Changing a minibinder against a B12-binding domain-containing protein from Planctomycetota

Target sequence: MKRKMMLINPHKPGRHGEESITVIVQMPLNLAYVAALTPGDWEFDVIDENLELAIDDNDEITFKPVDLVCITSVTYQSPRAYKIAAACRKKGMTVIMGGIHASVMPEEAANYVDSVFVGEAEEVWPQVIKDFEEGKLKKVYQGGLPPLSLMKKVHPNRELMKKKYNYKFSSIVTTKGCPNYCDFCKCTHIPRQKIQGKTL

Starting binder: SGNHLSWEQMEYILRYYGVVDSLNNIIQVKVDIFKSKNDPNKLDLEVDLVDINGKIREVKFQVFKSDFDSVLAKVGMKIEDLRIIPIQ

Here is the predicted structure of the unmutated complex.
Amino acid sequence: MKRKMMLINPHKPGRHGEESITVIVQMPLNLAYVAALTPGDWEFDVIDENLELAIDDNDEITFKPVDLVCITSVTYQSPRAYKIAAACRKKGMTVIMGGIHASVMPEEAANYVDSVFVGEAEEVWPQVIKDFEEGKLKKVYQGGLPPLSLMKKVHPNRELMKKKYNYKFSSIVTTKGCPNYCDFCKCTHIPRQKIQGKTL
Amino acid sequence: SGNHLSWEQMEYILRYYGVVDSLNNIIQVKVDIFKSKNDPNKLDLEVDLVDINGKIREVKFQVFKSDFDSVLAKVGMKIEDLRIIPIQ
């Protein structure tokens, strides 16, 4: 039986898309990387809450339950991320949280989710998935700093994102394959320095 | 991918409105565009910026739609080109 994973980028609290005439937002590439790094036969779906809500005004999930929910968060997104996690866990789904907030506040995040992923996913994420499949998911995982040669070989699953959302704004924080002019070292440096320290 | 907004084009728009001097230390930008409730000729813009340290800055301001359309035209865009509709 094929397992399902939902990848969620929460919105920040406040005014959201129902009344907006448009939103200009980057593809959440960290979720595309998580999908690409997931070994085995998994089906993926994504919700970018800049465009569609993962929970409604009554805090009820808007999607069919899945086996595993992965939520990314920076700190201002964390209140929404925790509400989504609570709604998912109430429905019996396992929730993993990553992103900058999980890396800087792992002890807080551990109170709200089943597992917290700290740092970069490239080396450790396959073990997370194996542990989940075997019923041995740990409360906290520490990602490493993968070798540059490995980082150059990992390509985000942009097609997963593009099949659902036609993003109109190019991300500066991408791998070496960014089509727009950007300093690759600067793009890599920004996310990687946070991961190298204590953040994703 | 003919109607993608580049990082340089976004910088131009935000500099025009005085939101930033540059995007050099910015890693994420989000712009929400709403119709103004009290004036059909105006738009409410909400800009969120995340810097390399994870610090967030929020800027909210109102513009005339005609002025915003003109600024977009200077970078070869129309507001309709930027609309994201989920593909089902």

All structures and outcomes here were computed, and none was checked by experiment.

Step 1. Changing I to S at position 79 and I to D at position 87 was predicted to weaken binding greatly, and no reliable complex emerged. The binder's loop residue I79 had rested on target I21 and T22, while I87 lay against target K163 and K164, pairing backbones with the latter. Small polar side chains probably replaced that nonpolar surface poorly, even with lysines near the aspartate.

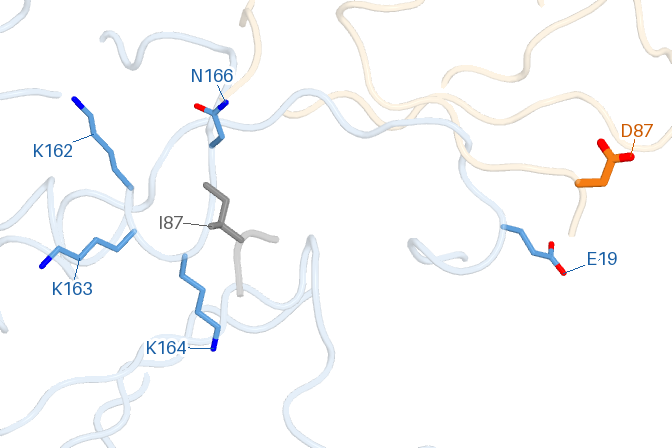
I to D at position 87, overlaid on the earlier pose near target K163 and K164, with the old side chain gray, the new orange and target residues blue. The close-ups each come from a single predicted structure, whose polar contacts are dashed; only those that persist from model to model count as bonds in the text.

Step 2. V to P at position 31, with I to L at position 87, ranked far worse and left the binding mode unresolved. In the binder's first strand, V31 had packed against target I24 and hydrogen-bonded to its backbone. Proline lacks an amide hydrogen and may have broken this pairing, although the leucine could also have contributed.

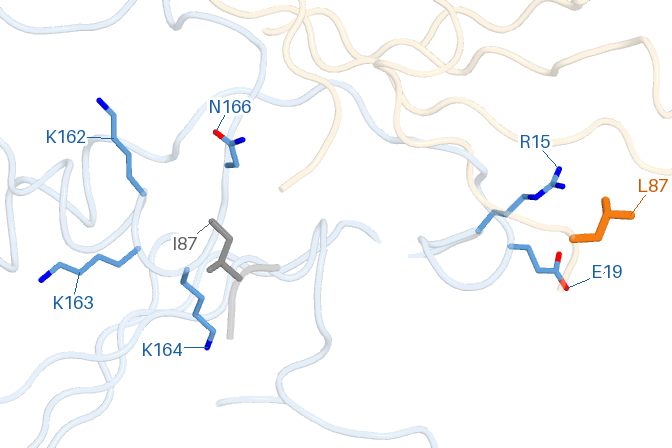
I to L at position 87, overlaid on the earlier pose near target K163 and K164.

Step 3. D to N at position 81 plus I to P at position 84 was computed to be strongly unfavorable. Binder residue 81 only grazed target K168 in either form. Loop residue I84 had sat against target L51 and Y167, whereas proline touched T22 instead, so lost hydrophobic packing was the likelier cause.

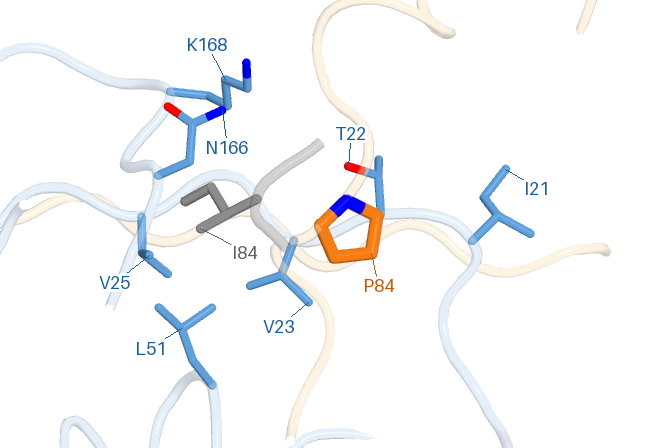
I to P at position 84, with target T22, V23 and L51.

Step 4. With V to E at position 50 and L to G at position 82, the design was expected to be a much weaker binder, and its placement was uncertain. Binder V50, in the second strand, had no consistent target contact. L82 had covered target I24 and hydrogen-bonded through its backbone to T22. Glycine removed that cover and may have loosened the loop.

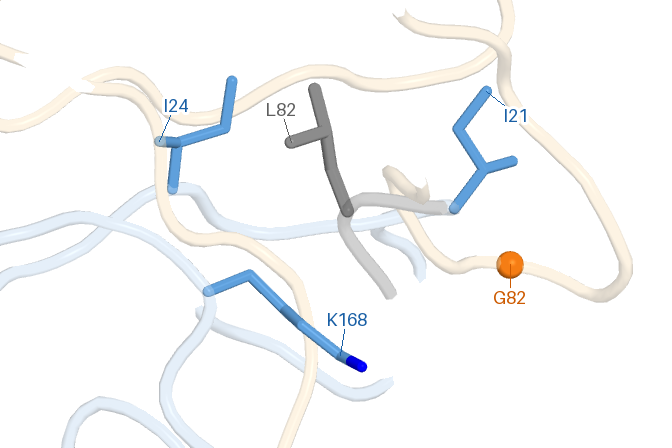
L to G at position 82, overlaid on the earlier pose near target I21 and I24.

Step 5. V to H at position 29 and F to E at position 34 ranked far below the baseline, without a dependable pose. Both lay in the binder's first strand, V29 against target F169 and F34 against target R15, E19 and S20. Glutamate gave up a broad ring and may have been repelled by E19, while histidine put polarity beside F169.

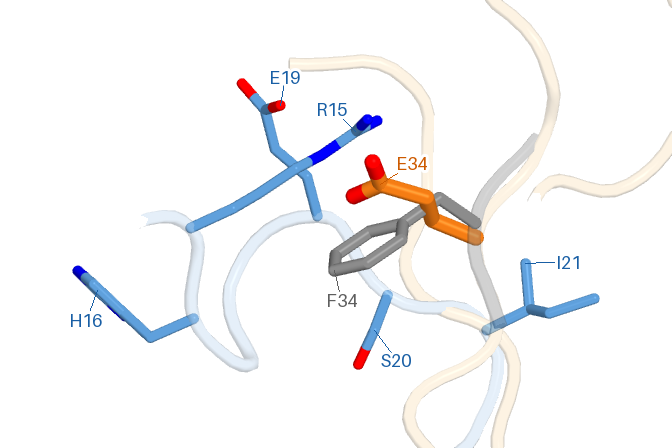
F to E at position 34, overlaid on the earlier pose near target R15, E19 and S20.

Step 6. Combining V to M at position 50 with G to Q at position 54 was predicted to weaken binding sharply. Both longer side chains newly reached target I100. Elsewhere, binder H4 and L5 lost hydrogen bonds to target Y167 and S170, and binder W7 left target I172. The added bulk may have shifted the binder at the expense of its N-terminal grip.

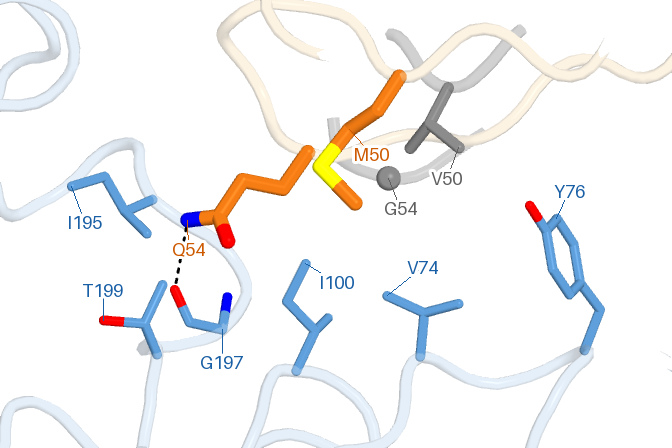
G to Q at position 54 and V to M at position 50, with target V74, Y76 and I100.

Step 7. H to L at position 4, alongside V to H at position 29, ranked much worse and could not be placed reliably. Binder H4 had leaned on target K168 and hydrogen-bonded to the backbone of Y167, which a leucine side chain cannot do. The recurring histidine at 29 was also suspect, but was never tested alone.

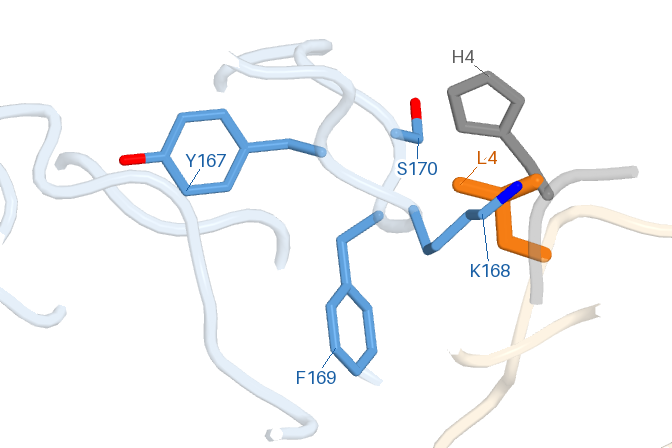
H to L at position 4, with target Y167 and K168.

Step 8. M to A at position 10 and V to A at position 31 were computed to be highly unfavorable, yielding no trustworthy complex. From the binder's first helix, M10 had contacted target I24 and F169, and V31 had also covered I24. Trimming both probably left this hydrophobic patch underfilled.

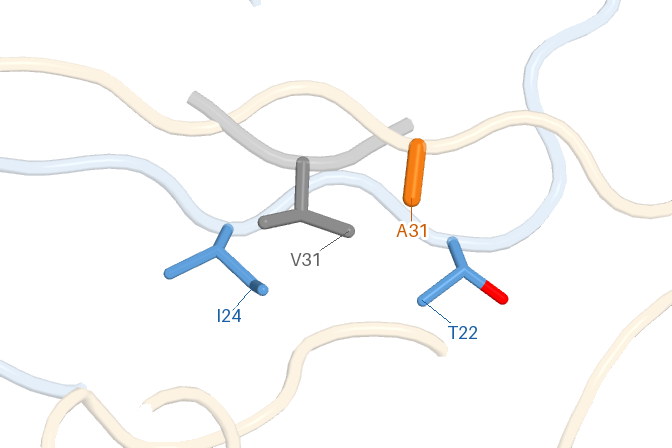
V to A at position 31, with target T22 and I24.

Step 9. The variant with W to L at position 7 and D to N at position 44 was expected to be a far weaker binder, with no settled pose. The binder's helical W7 had spanned target Q26, F169 and I172, and D44 in its second strand had formed a salt bridge with target R15. Either the smaller side chain or the missing charge could have been responsible.

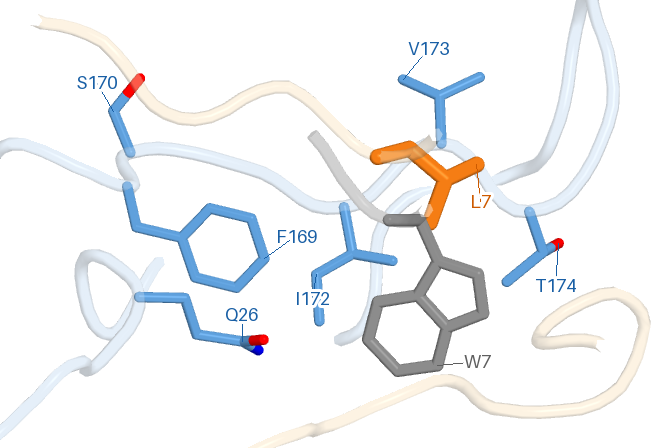
W to L at position 7, with target Q26, F169 and I172.

Step 10. I to L at both positions 33 and 84 ranked worse. Binder L33 kept its backbone pairing with target I21 and T22 and added packing on I24. L84 retained target L51 and Y167 and added V23, while binder P86 lost target Y165. These contacts did not clearly explain the decline.

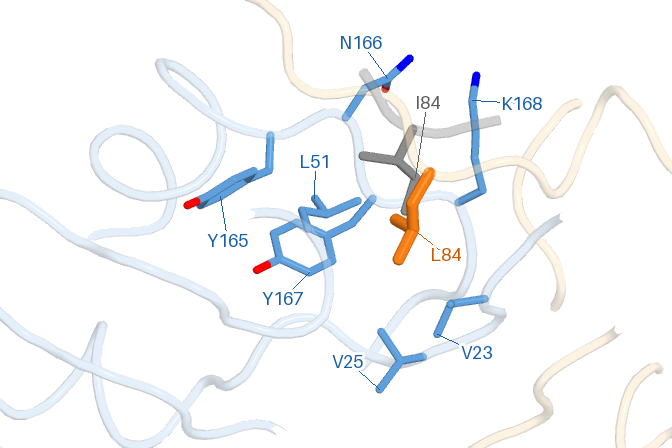
I to L at position 84, with target V23, L51 and Y167.

Step 11. K to E at position 35 with V to L at position 50 was predicted to weaken binding substantially, and the pose became unreliable. Binder K35 had lain against target I21, and reversing its charge near target E19 may have caused repulsion. Every replacement of V50 ranked far worse, though always with a second change present.

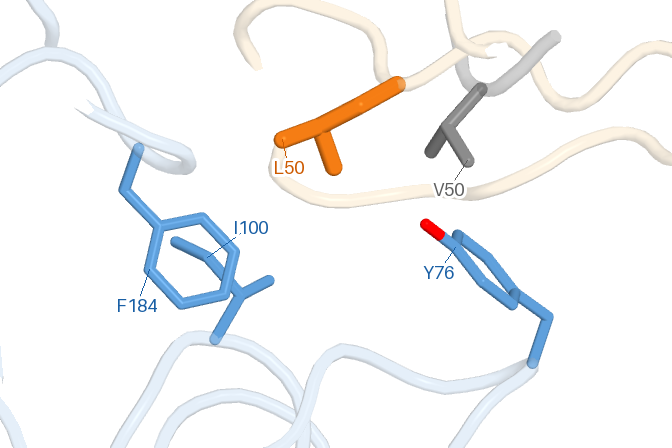
V to L at position 50, with target Y76 and I100.

Step 12. N to S at position 25 and I to T at position 56 ranked better, and both were carried into a new baseline. Binder loop residue 25 had no persistent target contact before or after. In the third strand, T56 still packed on target Y76, its branched shape resembling isoleucine's. Binder E46 gained a salt bridge to target K12, which may have helped, but neither change could be credited alone.

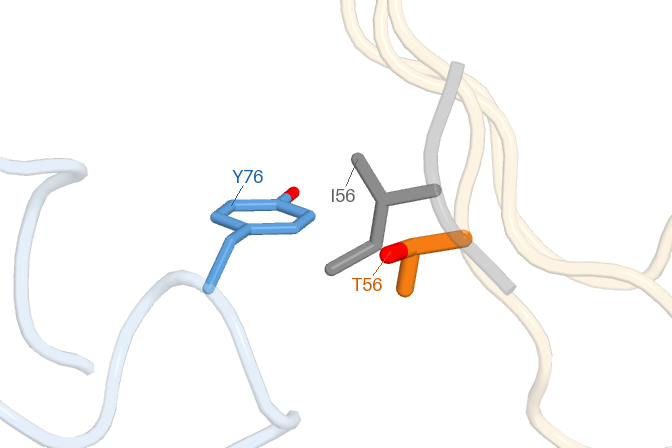
I to T at position 56, with target Y76.

Step 13. H to D at position 4 together with K to R at position 35 was computed to be very unfavorable, leaving no credible pose. In the new baseline, binder H4 rested on target K168, while K35 packed on target I21 and made backbone hydrogen bonds to R15 and E19. Losing the histidine ring may have mattered, as in step 7, but so might the bulkier arginine.

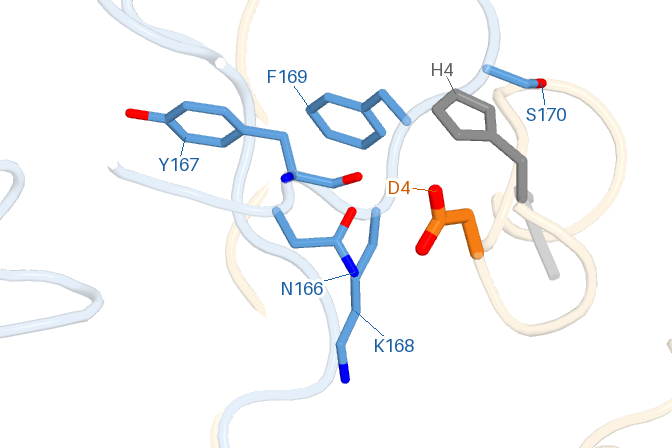
H to D at position 4, with target Y167 and K168.

Step 14. K to R at position 30 and I to F at position 84 were predicted to strengthen binding, and both joined the baseline. In the binder's first strand, R30 kept lysine's contact with target V23 and hydrogen bond to N50, and also reached K12, V25 and Y76. F84 held target L51 and Y167, added V23, V25, D48, N50, Y165 and N166, and formed a backbone hydrogen bond to T22. The ring seemed to fill this site more fully than isoleucine, leucine or proline. Binder D32 also gained a salt bridge to target K12, and the individual contributions could not be separated.

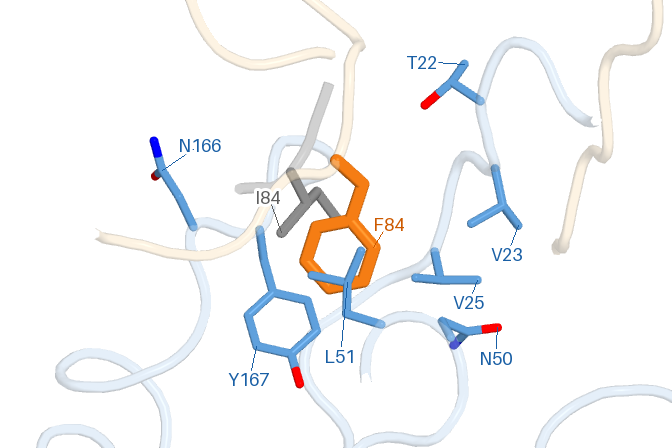
I to F at position 84, with target V23, V25, L51 and Y167.

Step 15. Changing L to M at position 5 and I to F at position 26 gave a design expected to be a much weaker binder, with no convincing pose. Binder L5 had packed on target F169 and paired backbones with K168 and S170, whereas I26 only brushed target I172. Flexible methionine may have anchored the loop less well, or phenylalanine may have crowded its surroundings.

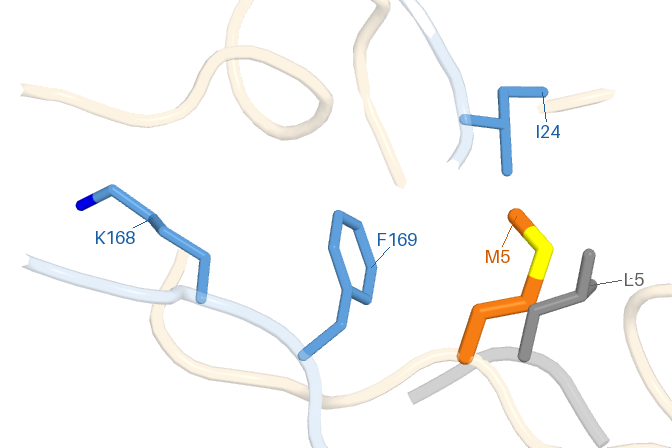
L to M at position 5, with target K168 and F169.

Step 16. N to Q at position 24 and K to P at position 37 ranked about level with the baseline and were not kept. Neither binder loop position had held a steady target contact, and P37 merely skimmed target R15. Small contact shifts elsewhere, including binder R30 lying near the similarly charged target K12, had little apparent net effect.

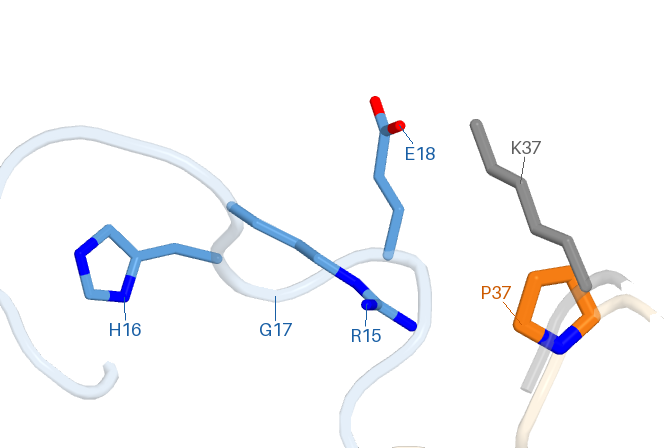
K to P at position 37, with target R15 and E18.

Step 17. K to P at position 37, paired with I to Q at position 52, left predicted binding essentially unchanged, so the baseline stayed. Binder P37 lightly touched target R15 and E19. Loop residue 52 traded glancing contacts with target I190 and K194 for one with T188, suggesting that both positions were peripheral.

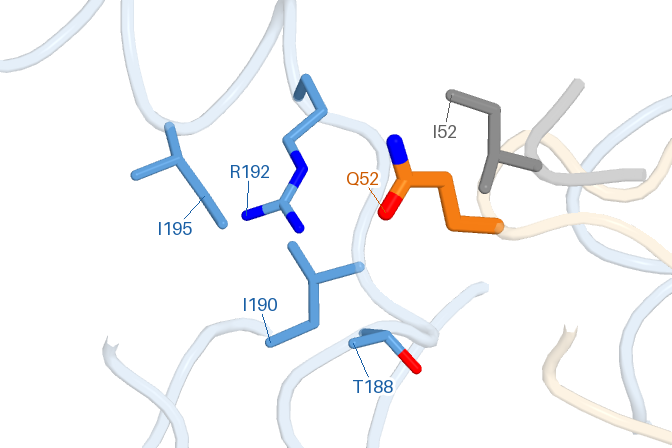
I to Q at position 52, with target T188 and I190.

The best design came from step 14, carrying S25, R30, T56 and F84. It ranked far better than the start and had a confidently predicted interface.

Final binder: SGNHLSWEQMEYILRYYGVVDSLNSIIQVRVDIFKSKNDPNKLDLEVDLVDINGKTREVKFQVFKSDFDSVLAKVGMKIEDLRFIPIQ

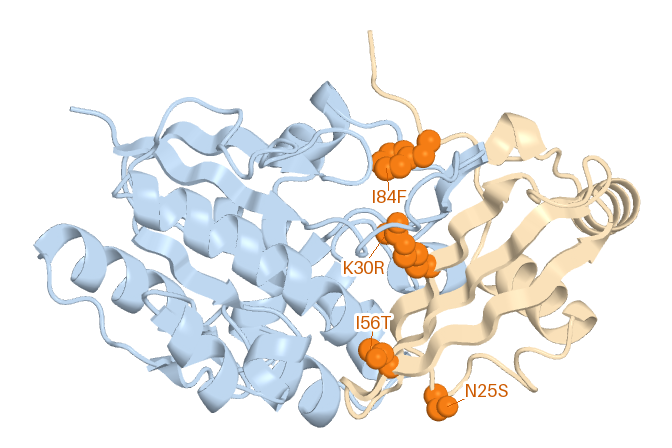
The final complex, with the target pale blue, the binder pale orange and side chains differing from the start as orange spheres.

The predictions favored a binder strand pairing with target I21, T22 and I24 through V31 and I33, with F34 alongside. They favored hydrophobic cover of target I24 and F169 by binder L5, W7, M10, V29, V31 and L82, and acidic side chains at binder positions 32, 44, 46, 48 and 58 facing target K12 and R15. Binder H4 and I87 held the ends of the chain. The best combination had an aromatic ring at 84 against target L51 and Y167, arginine at 30 bonded to target N50, and threonine at 56 on target Y76.

Since changes came in pairs, the cautions were tentative. The predictions disfavored shrinking the hydrophobic anchors or making them polar, proline at 31 or 84, replacing H4 or K35, neutralizing D44 and enlarging V50. Binder positions 24, 37 and 52 appeared tolerant.